Mutating a nanobody against a DUF982 protein

The target was a DUF982 domain-containing protein from the Rhizobium/Agrobacterium group of bacteria. Its binding site combined an N-terminal strand with a neighboring helical surface.

Target sequence, possibly one domain of the protein: MSVVVTTSASWRAPVLIRIGFGSSEAVRSPSEALDYLVERWPREVGDHHKIALHKCLVATTGAIPVEVAREAFISAAIEAYVLA

Starting binder, a 125-residue nanobody: QVQLVESGGGLVQTGGSLRLSCAASGRTSSLYTVGWFRQAPGKEREFVSSIVLIVDYPFYANSVKGRFTISRDNAKNTVYLQMNSLKAEDTAVYYCAASRRVLVNGPDESEYDYWGQGTQVTVSS

This is the structural model for those sequences.
């Protein structure tokens, strides 16, 4: 386990991603997103990956709306070719 | 295994500044959070500051906000604590700690896997 976070509110709608073969996975909150961004993300670090890490981390503190982190996560998923 | 070595402690007058360093060696690629804790004589060890390494995002205890700044030099595997406007109550042994987890705020000592030996900071009037 690489991420310990306080509870964060869920997004109104999940973000569906697919990493490798298999079915898509639903990501429902900034804290879940951090687990993917740290542990399961494709190796190359891009600009949107760093922004998503930042926004999701800040959203778990309550400093920004969780939906702002959702948009950043979607952008990172597009960058990494994992958006389902 | 990870080893942490603190340095930069010493004696300083009230209002002065010190910069503490925490040099990490070993399997440092597994570290996601570095924190600073301090312990004054006769008191429990308390959280000072932490930084989430992947995004350089800092957290601070209320007692040090505005006076202390945590930062890092990724090339040197070193985290710094710049301490300005030092007060007598900042006198303590300062410990560097590291976690294999991303910690939000990071005040819980039990979440840290590795600890340094500490460096003394003494603030005199």
């Amino acid at each position: 386990m690489s991420v310990v976070v306080t509870t964060s509110a869920s997004w109104r709608a999940p973000v569906l991603i697919r990493i490798g073969f298999g079915s898509s996975e639903a990501v429902r909150s900034p804290s879940e997103a951090l687990d993917y961004l740290v542990e399961r993300w494709p190796r190359e670090v891009g600009d949107h990956h760093k922004i998503a890490l930042h926004k999701c981390l800040v959203a778990t503190t309550g400093a920004i709306p969780v939906e702002v982190a959702r948009e950043a996560f979607i952008s990172a998923a597009i960058e990494a070719y994992v958006l389902a | 295994q990870v080893q942490l070595v603190e340095s930069g402690g010493g004696l300083v007058q009230t209002g002065g500044s010190l910069r503490l360093s925490c040099a990490a060696s070993g399997r440092t690629s597994s570290l996601y959070t570095v924190g600073w804790f301090r312990q004054a004589p006769g008191k429990e060890r308390e959280f000072v500051s932490s930084i989430v390494l992947i995004v350089d995002y800092p957290f601070y205890a209320n007692s040090v906000k505005g006076r202390f700044t945590i930062s890092r030099d990724n090339a040197k595997n070193t985290v710094y604590l710049q301490m300005n406007s030092l007060k007598a109550e900042d006198t303590a042994v300062y410990y560097c700690a590291a976690s294999r987890r991303v910690l939000v705020n990071g005040p819980d000592e039990s979440e840290y896997d590795y600890w340094g030996q500490g460096t003394q900071v003494t603030v005199s009037s």

Residues are numbered sequentially along each chain, without an antibody numbering scheme. All structures and binding outcomes were computed rather than measured.

At the start, the binder's CDR3 loop ran along the target's strand, with V102 and V104 making backbone hydrogen bonds to it. CDR2 lay against the target's helical residues L53, H54, L57, V58 and T61. Each variant was compared with the baseline, the best design up to that point.

Adding V104Y to the binder was predicted to weaken binding. The original valine bonded to the backbone of target V4 and rested against target V5 and L57. With tyrosine, no reliable complex emerged, perhaps because a ring was too large for this spot between strand and helix.

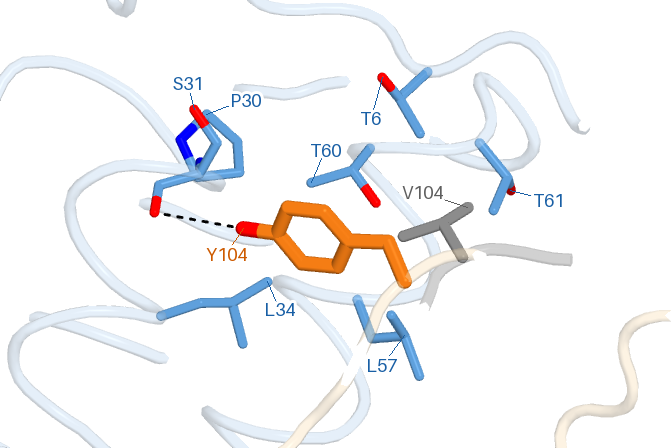
V104Y near target T6, L57, T60 and T61, with the old side chain gray, the new one orange and target residues blue. Dashes in these pictures mark polar contacts in a single prediction; the text goes by what most predictions agree on, which may be fewer bonds.

For V104W, the predicted effect was unfavorable. Tryptophan also left the binder's placement uncertain. It is bulkier still and has no hydroxyl, which pointed to size as the likely shared problem.

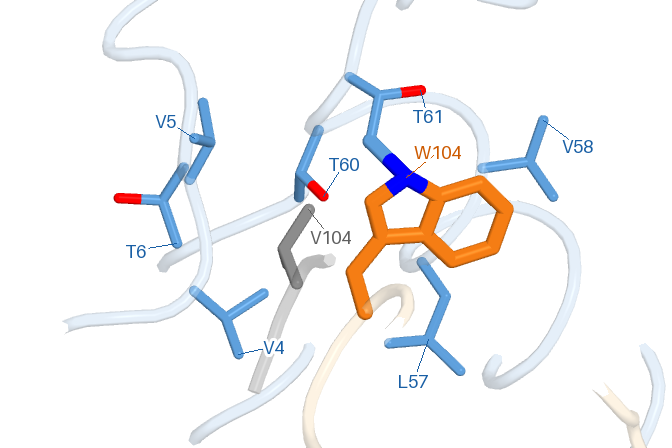
V104W near target V4, V5, L57 and T60.

When V55P went into the binder, modelled affinity fell. This CDR2 valine had leaned on target L53 and H54, and the variant gave no dependable pose. Proline restricts the backbone and removes its amide hydrogen, so it may have distorted the loop.

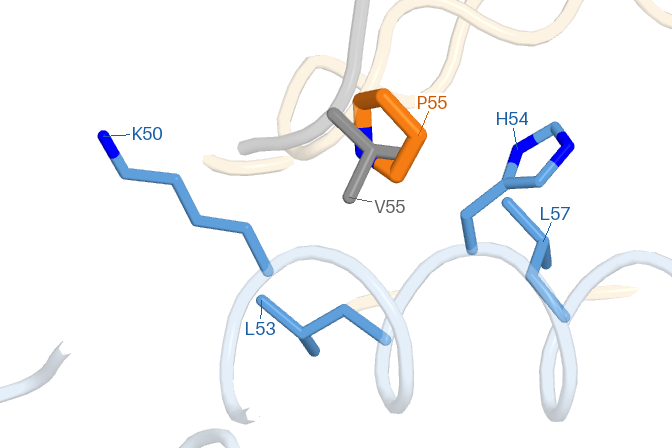
V55P near target L53, H54 and L57.

Introducing V104A was expected to make little difference to binding. Alanine kept the backbone bond to target V4 and the contact with V5, but no longer reached L57. The position apparently tolerated shrinking better than enlargement, and the baseline kept its valine.

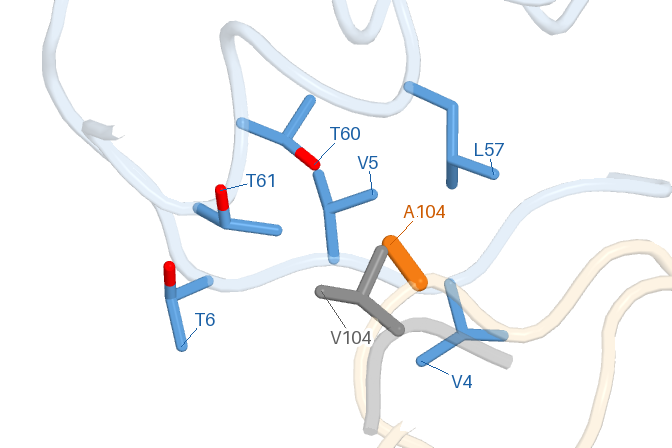
V104A near target V4, V5 and L57.

The pair R101Q/V102Y was computed to be unfavorable. Binder R101 had touched target M1 and S2, while V102 bonded to the backbone of S2 and V4 and nestled against V3 and V38. The variant could not be placed with confidence. Tyrosine may have crowded the strand pairing, but the two mutations were not tested separately.

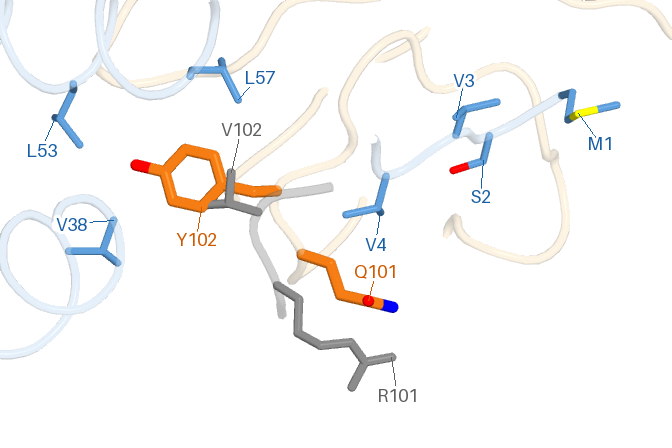
R101Q/V102Y near target M1, S2, V3, V4 and V38.

With F59Y in the binder, predicted affinity dropped. The CDR2 phenylalanine had rested on target T61, and tyrosine yielded no trustworthy complex. The only addition was a hydroxyl, so there may have been little room or no polar partner at the ring's tip.

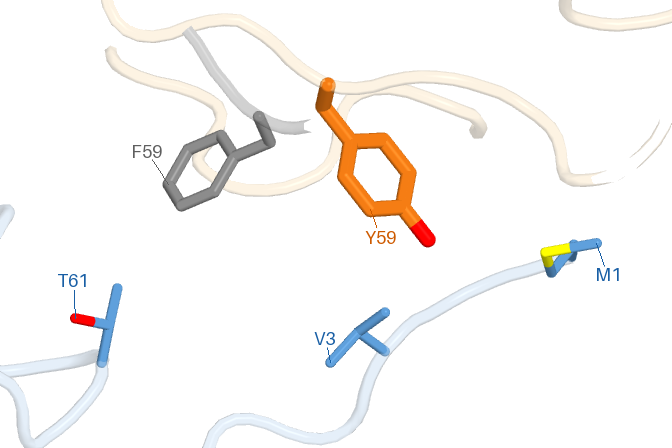
F59Y near target M1, V3 and T61.

Adding Y32R was predicted to tighten binding. In CDR1, the tyrosine had only grazed target V38. Arginine lay against V38 and formed a salt bridge with target E39. It plausibly suited this spot because its long aliphatic stem can cover a nonpolar residue while its charged tip reaches an adjacent acid. Y32R joined the baseline.

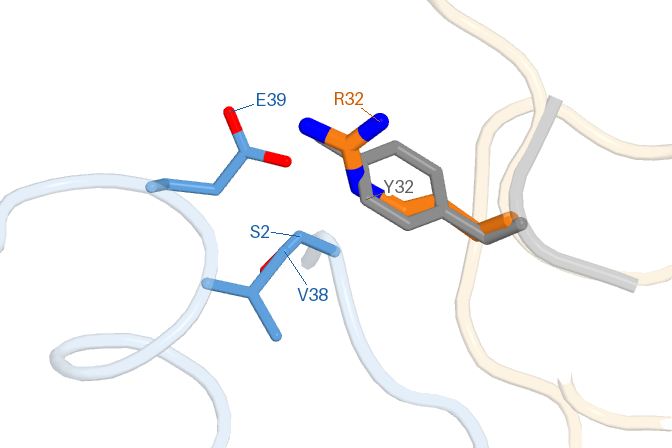
Y32R near target V38 and E39.

For V102I/N105P, the computed effect was favorable. Isoleucine preserved the valine's backbone bonds to target S2 and V4 and its contact with V3. Proline brushed target T6, where asparagine had made no lasting contact. Between them, binder V104 gained a backbone bond to T6 and recovered a contact with L57 that the previous baseline had lacked. The longer strand pairing may explain the gain, though neither mutation could be credited alone. Both were carried forward.

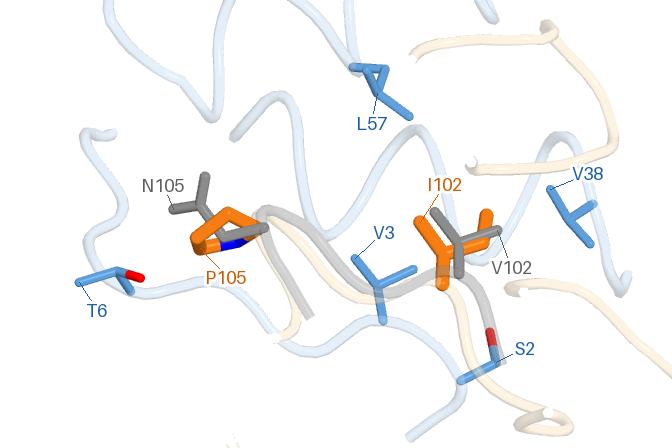
V102I/N105P near target S2, V3, T6 and V38.

When P107G was introduced, modelled affinity held about steady. Neither residue at this CDR3 position touched the target consistently, and glycine's extra flexibility seemed to matter little. The baseline kept its proline.

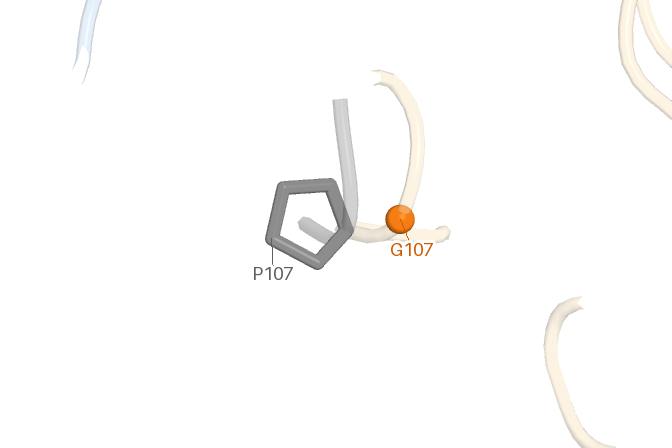
P107G, with no target residue close enough to be drawn.

Adding T28L/I102V was expected to weaken binding. Position 28 in CDR1 stayed clear of the target with either residue. Valine at 102 retained the backbone bonds and the contact with target V3, but binder V104 lost touch with target T60. This hinted that isoleucine helped seat the loop, although T28L could also have contributed.

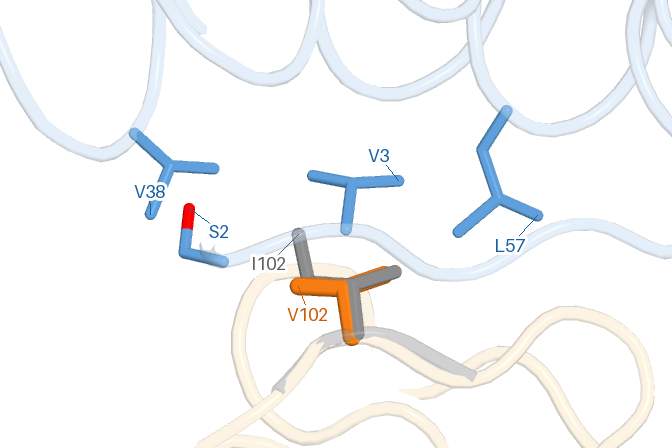
I102V near target S2, V3, V38 and L57.

The combination V55I/R101A was predicted to be roughly neutral. Isoleucine at 55 added target H54 to the valine's contacts with L53 and L57. Alanine at 101 kept target S2 but gave up V4. Elsewhere, binder I102 picked up target M1 and binder V104 lost L57. Gains and losses may have cancelled, and neither mutation was kept.

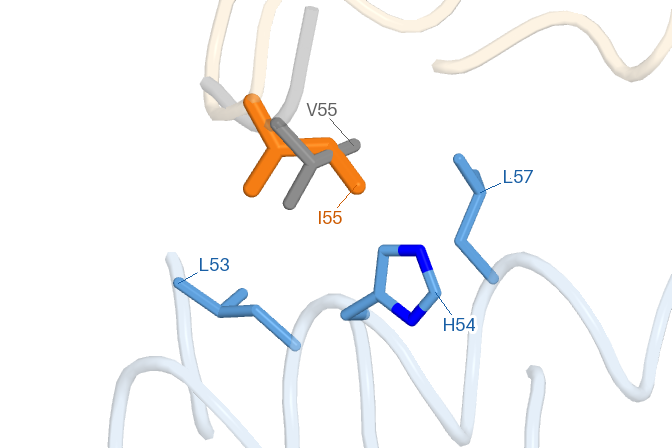
V55I near target L53, H54 and L57.

With R32N in the binder, computed affinity fell sharply. Short, neutral asparagine lost both the packing on target V38 and the salt bridge with E39, and binder V104 slipped off target T60. Polarity alone seemed a poor substitute for arginine's reach and charge.

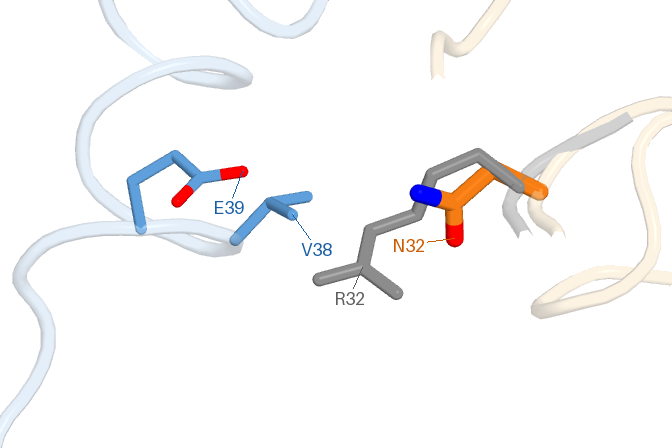
R32N near target V38 and E39.

Introducing F59W was predicted to loosen binding. Tryptophan still sat on target T61, as phenylalanine had, but binder V104 lost its contact with target L57. The larger ring may have nudged the binder out of place. Together with F59Y, this suggested that phenylalanine was already large enough.

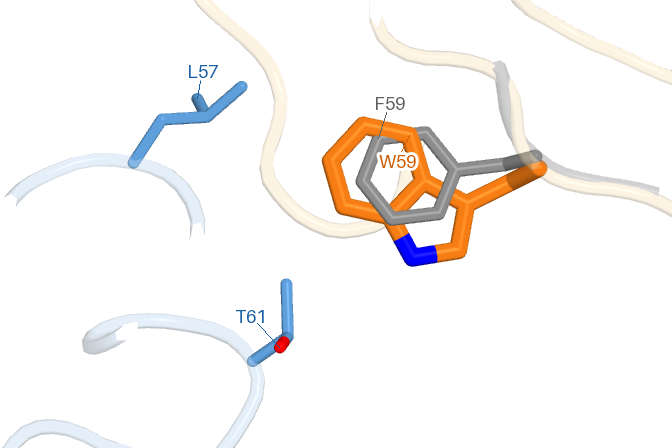
F59W near target L57 and T61.

For Y57N, the modelled effect was strongly unfavorable. The binder's CDR2 tyrosine had covered target L57 and V58, whereas asparagine reached only L57. Binder V104 also lost target T60. A broad ring probably shielded these exposed hydrophobic helix residues much better than a small amide could.

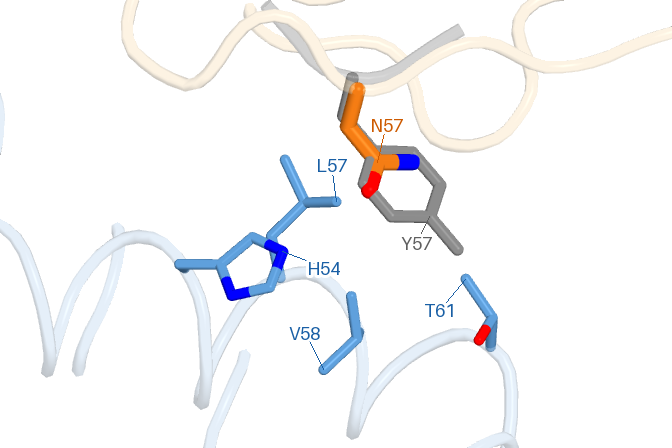
Y57N near target L57 and V58.

When I102N went in, predicted affinity dropped steeply. Isoleucine had paired with the backbone of target S2 and V4 and packed against V3, but asparagine gave no credible pose. Although it can make the same backbone bonds in principle, its polar side chain was probably costly to bury here.

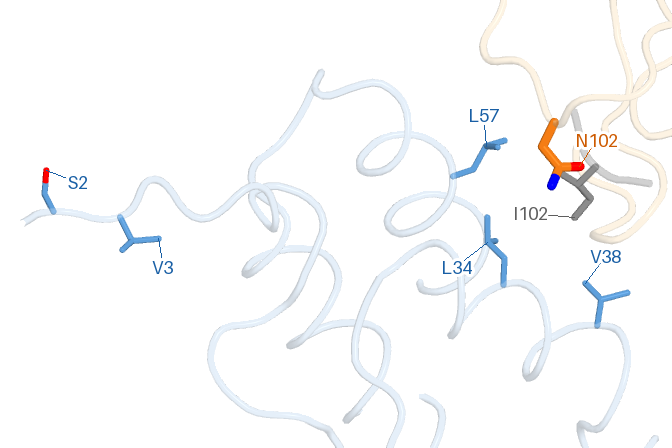
I102N near target S2, V3, V38 and L57.

Adding I102T was expected to make binding much weaker. Again the complex was too uncertain for contacts to be read. Threonine is beta-branched and close in shape to the tolerated valine, so its hydroxyl was the likely culprit. The position appeared to need a nonpolar side chain as well as a suitable shape.

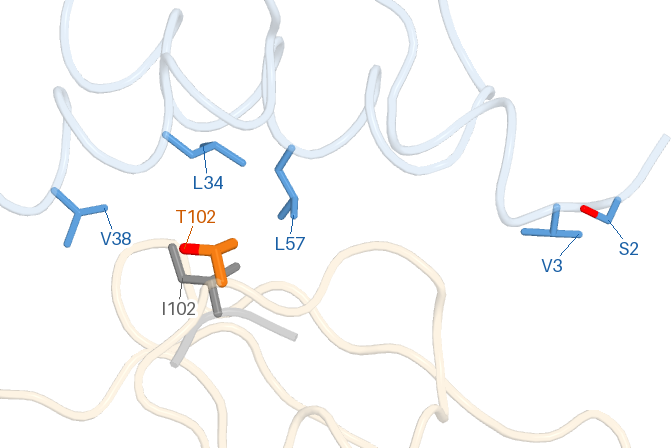
I102T near target S2, V3, V38 and L57.

The computed effect of V104D was highly unfavorable. In this baseline, the valine bonded to the backbone of target V4 and T6 and was surrounded by V5, L57, T60 and T61. Aspartate produced no reliable pose, probably because it would bury a negative charge with nothing nearby to balance it.

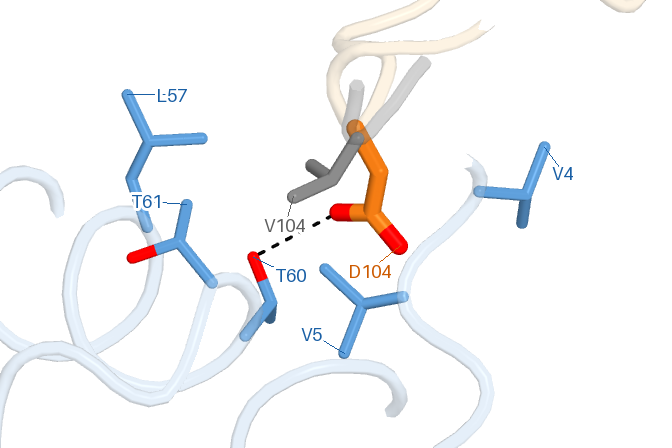
V104D near target V5, L57, T60 and T61.

With I54V in the binder, predicted affinity rose. The CDR2 isoleucine had touched only target L53, while valine touched both L53 and V38. Removing a methylene may have let the loop settle closer, so that a smaller residue reached more of the surface. I54V joined the baseline.

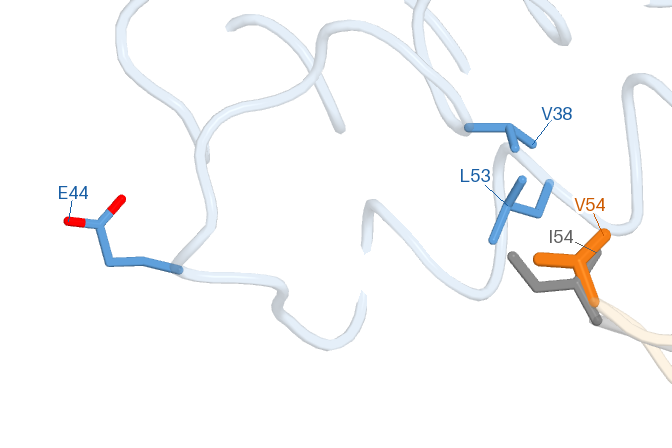
I54V near target V38 and L53.

Adding R32T/L103H was predicted to weaken binding greatly. It removed the arginine that engaged target V38 and E39, along with the CDR3 leucine that lay on target V4, and no dependable complex remained. R32N had already suggested that losing the arginine was costly, so histidine's share of the effect was unknown.

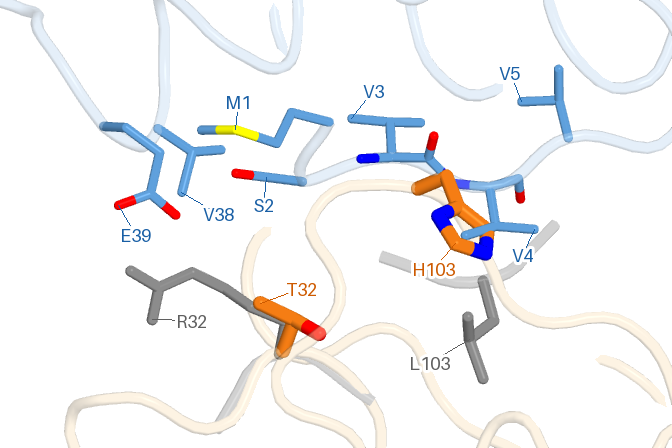
R32T/L103H laid onto the earlier design's pose, near target V4, V38 and E39.

The best design overall carried Y32R/I54V/V102I/N105P. It was predicted to bind far better than the starting nanobody, with moderate confidence in its modelled interface.

Final sequence: QVQLVESGGGLVQTGGSLRLSCAASGRTSSLRTVGWFRQAPGKEREFVSSIVLVVDYPFYANSVKGRFTISRDNAKNTVYLQMNSLKAEDTAVYYCAASRRILVPGPDESEYDYWGQGTQVTVSS

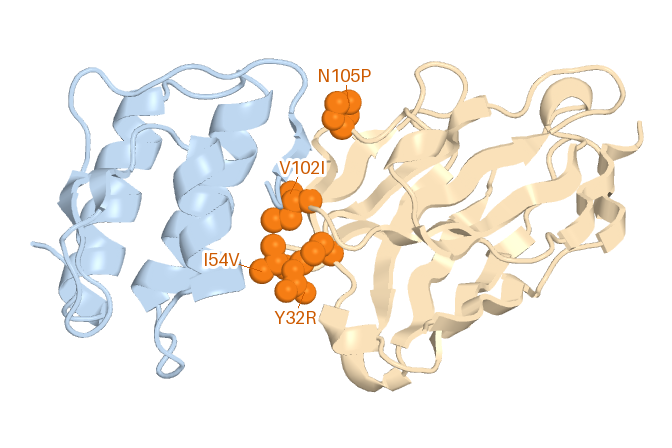
The final complex, with the target pale blue, the binder pale orange and side chains that differ from the start as orange spheres.

For this target, the predictions favored a CDR3 that pairs with the N-terminal strand, bonding to the backbone of target S2, V4 and T6 through binder positions 102 and 104. Both positions suited compact aliphatic side chains: isoleucine at 102, against target V3 and V38, and valine at 104, where alanine was also tolerated. Proline at 105 accompanied the extended pairing, and binder R101, L103 and E111 lay against target V4.

On the helices, the predictions favored a long, positive arginine at binder position 32 to span target V38 and E39. In CDR2 they favored valine at 54 against target V38 and L53, an aliphatic residue at 55 on L53, tyrosine at 57 over L57 and V58, and phenylalanine at 59 on T61. They argued against polar residues at 102, aromatic rings or negative charge at 104, proline at 55, larger rings at 59, and short polar replacements at 32 or 57.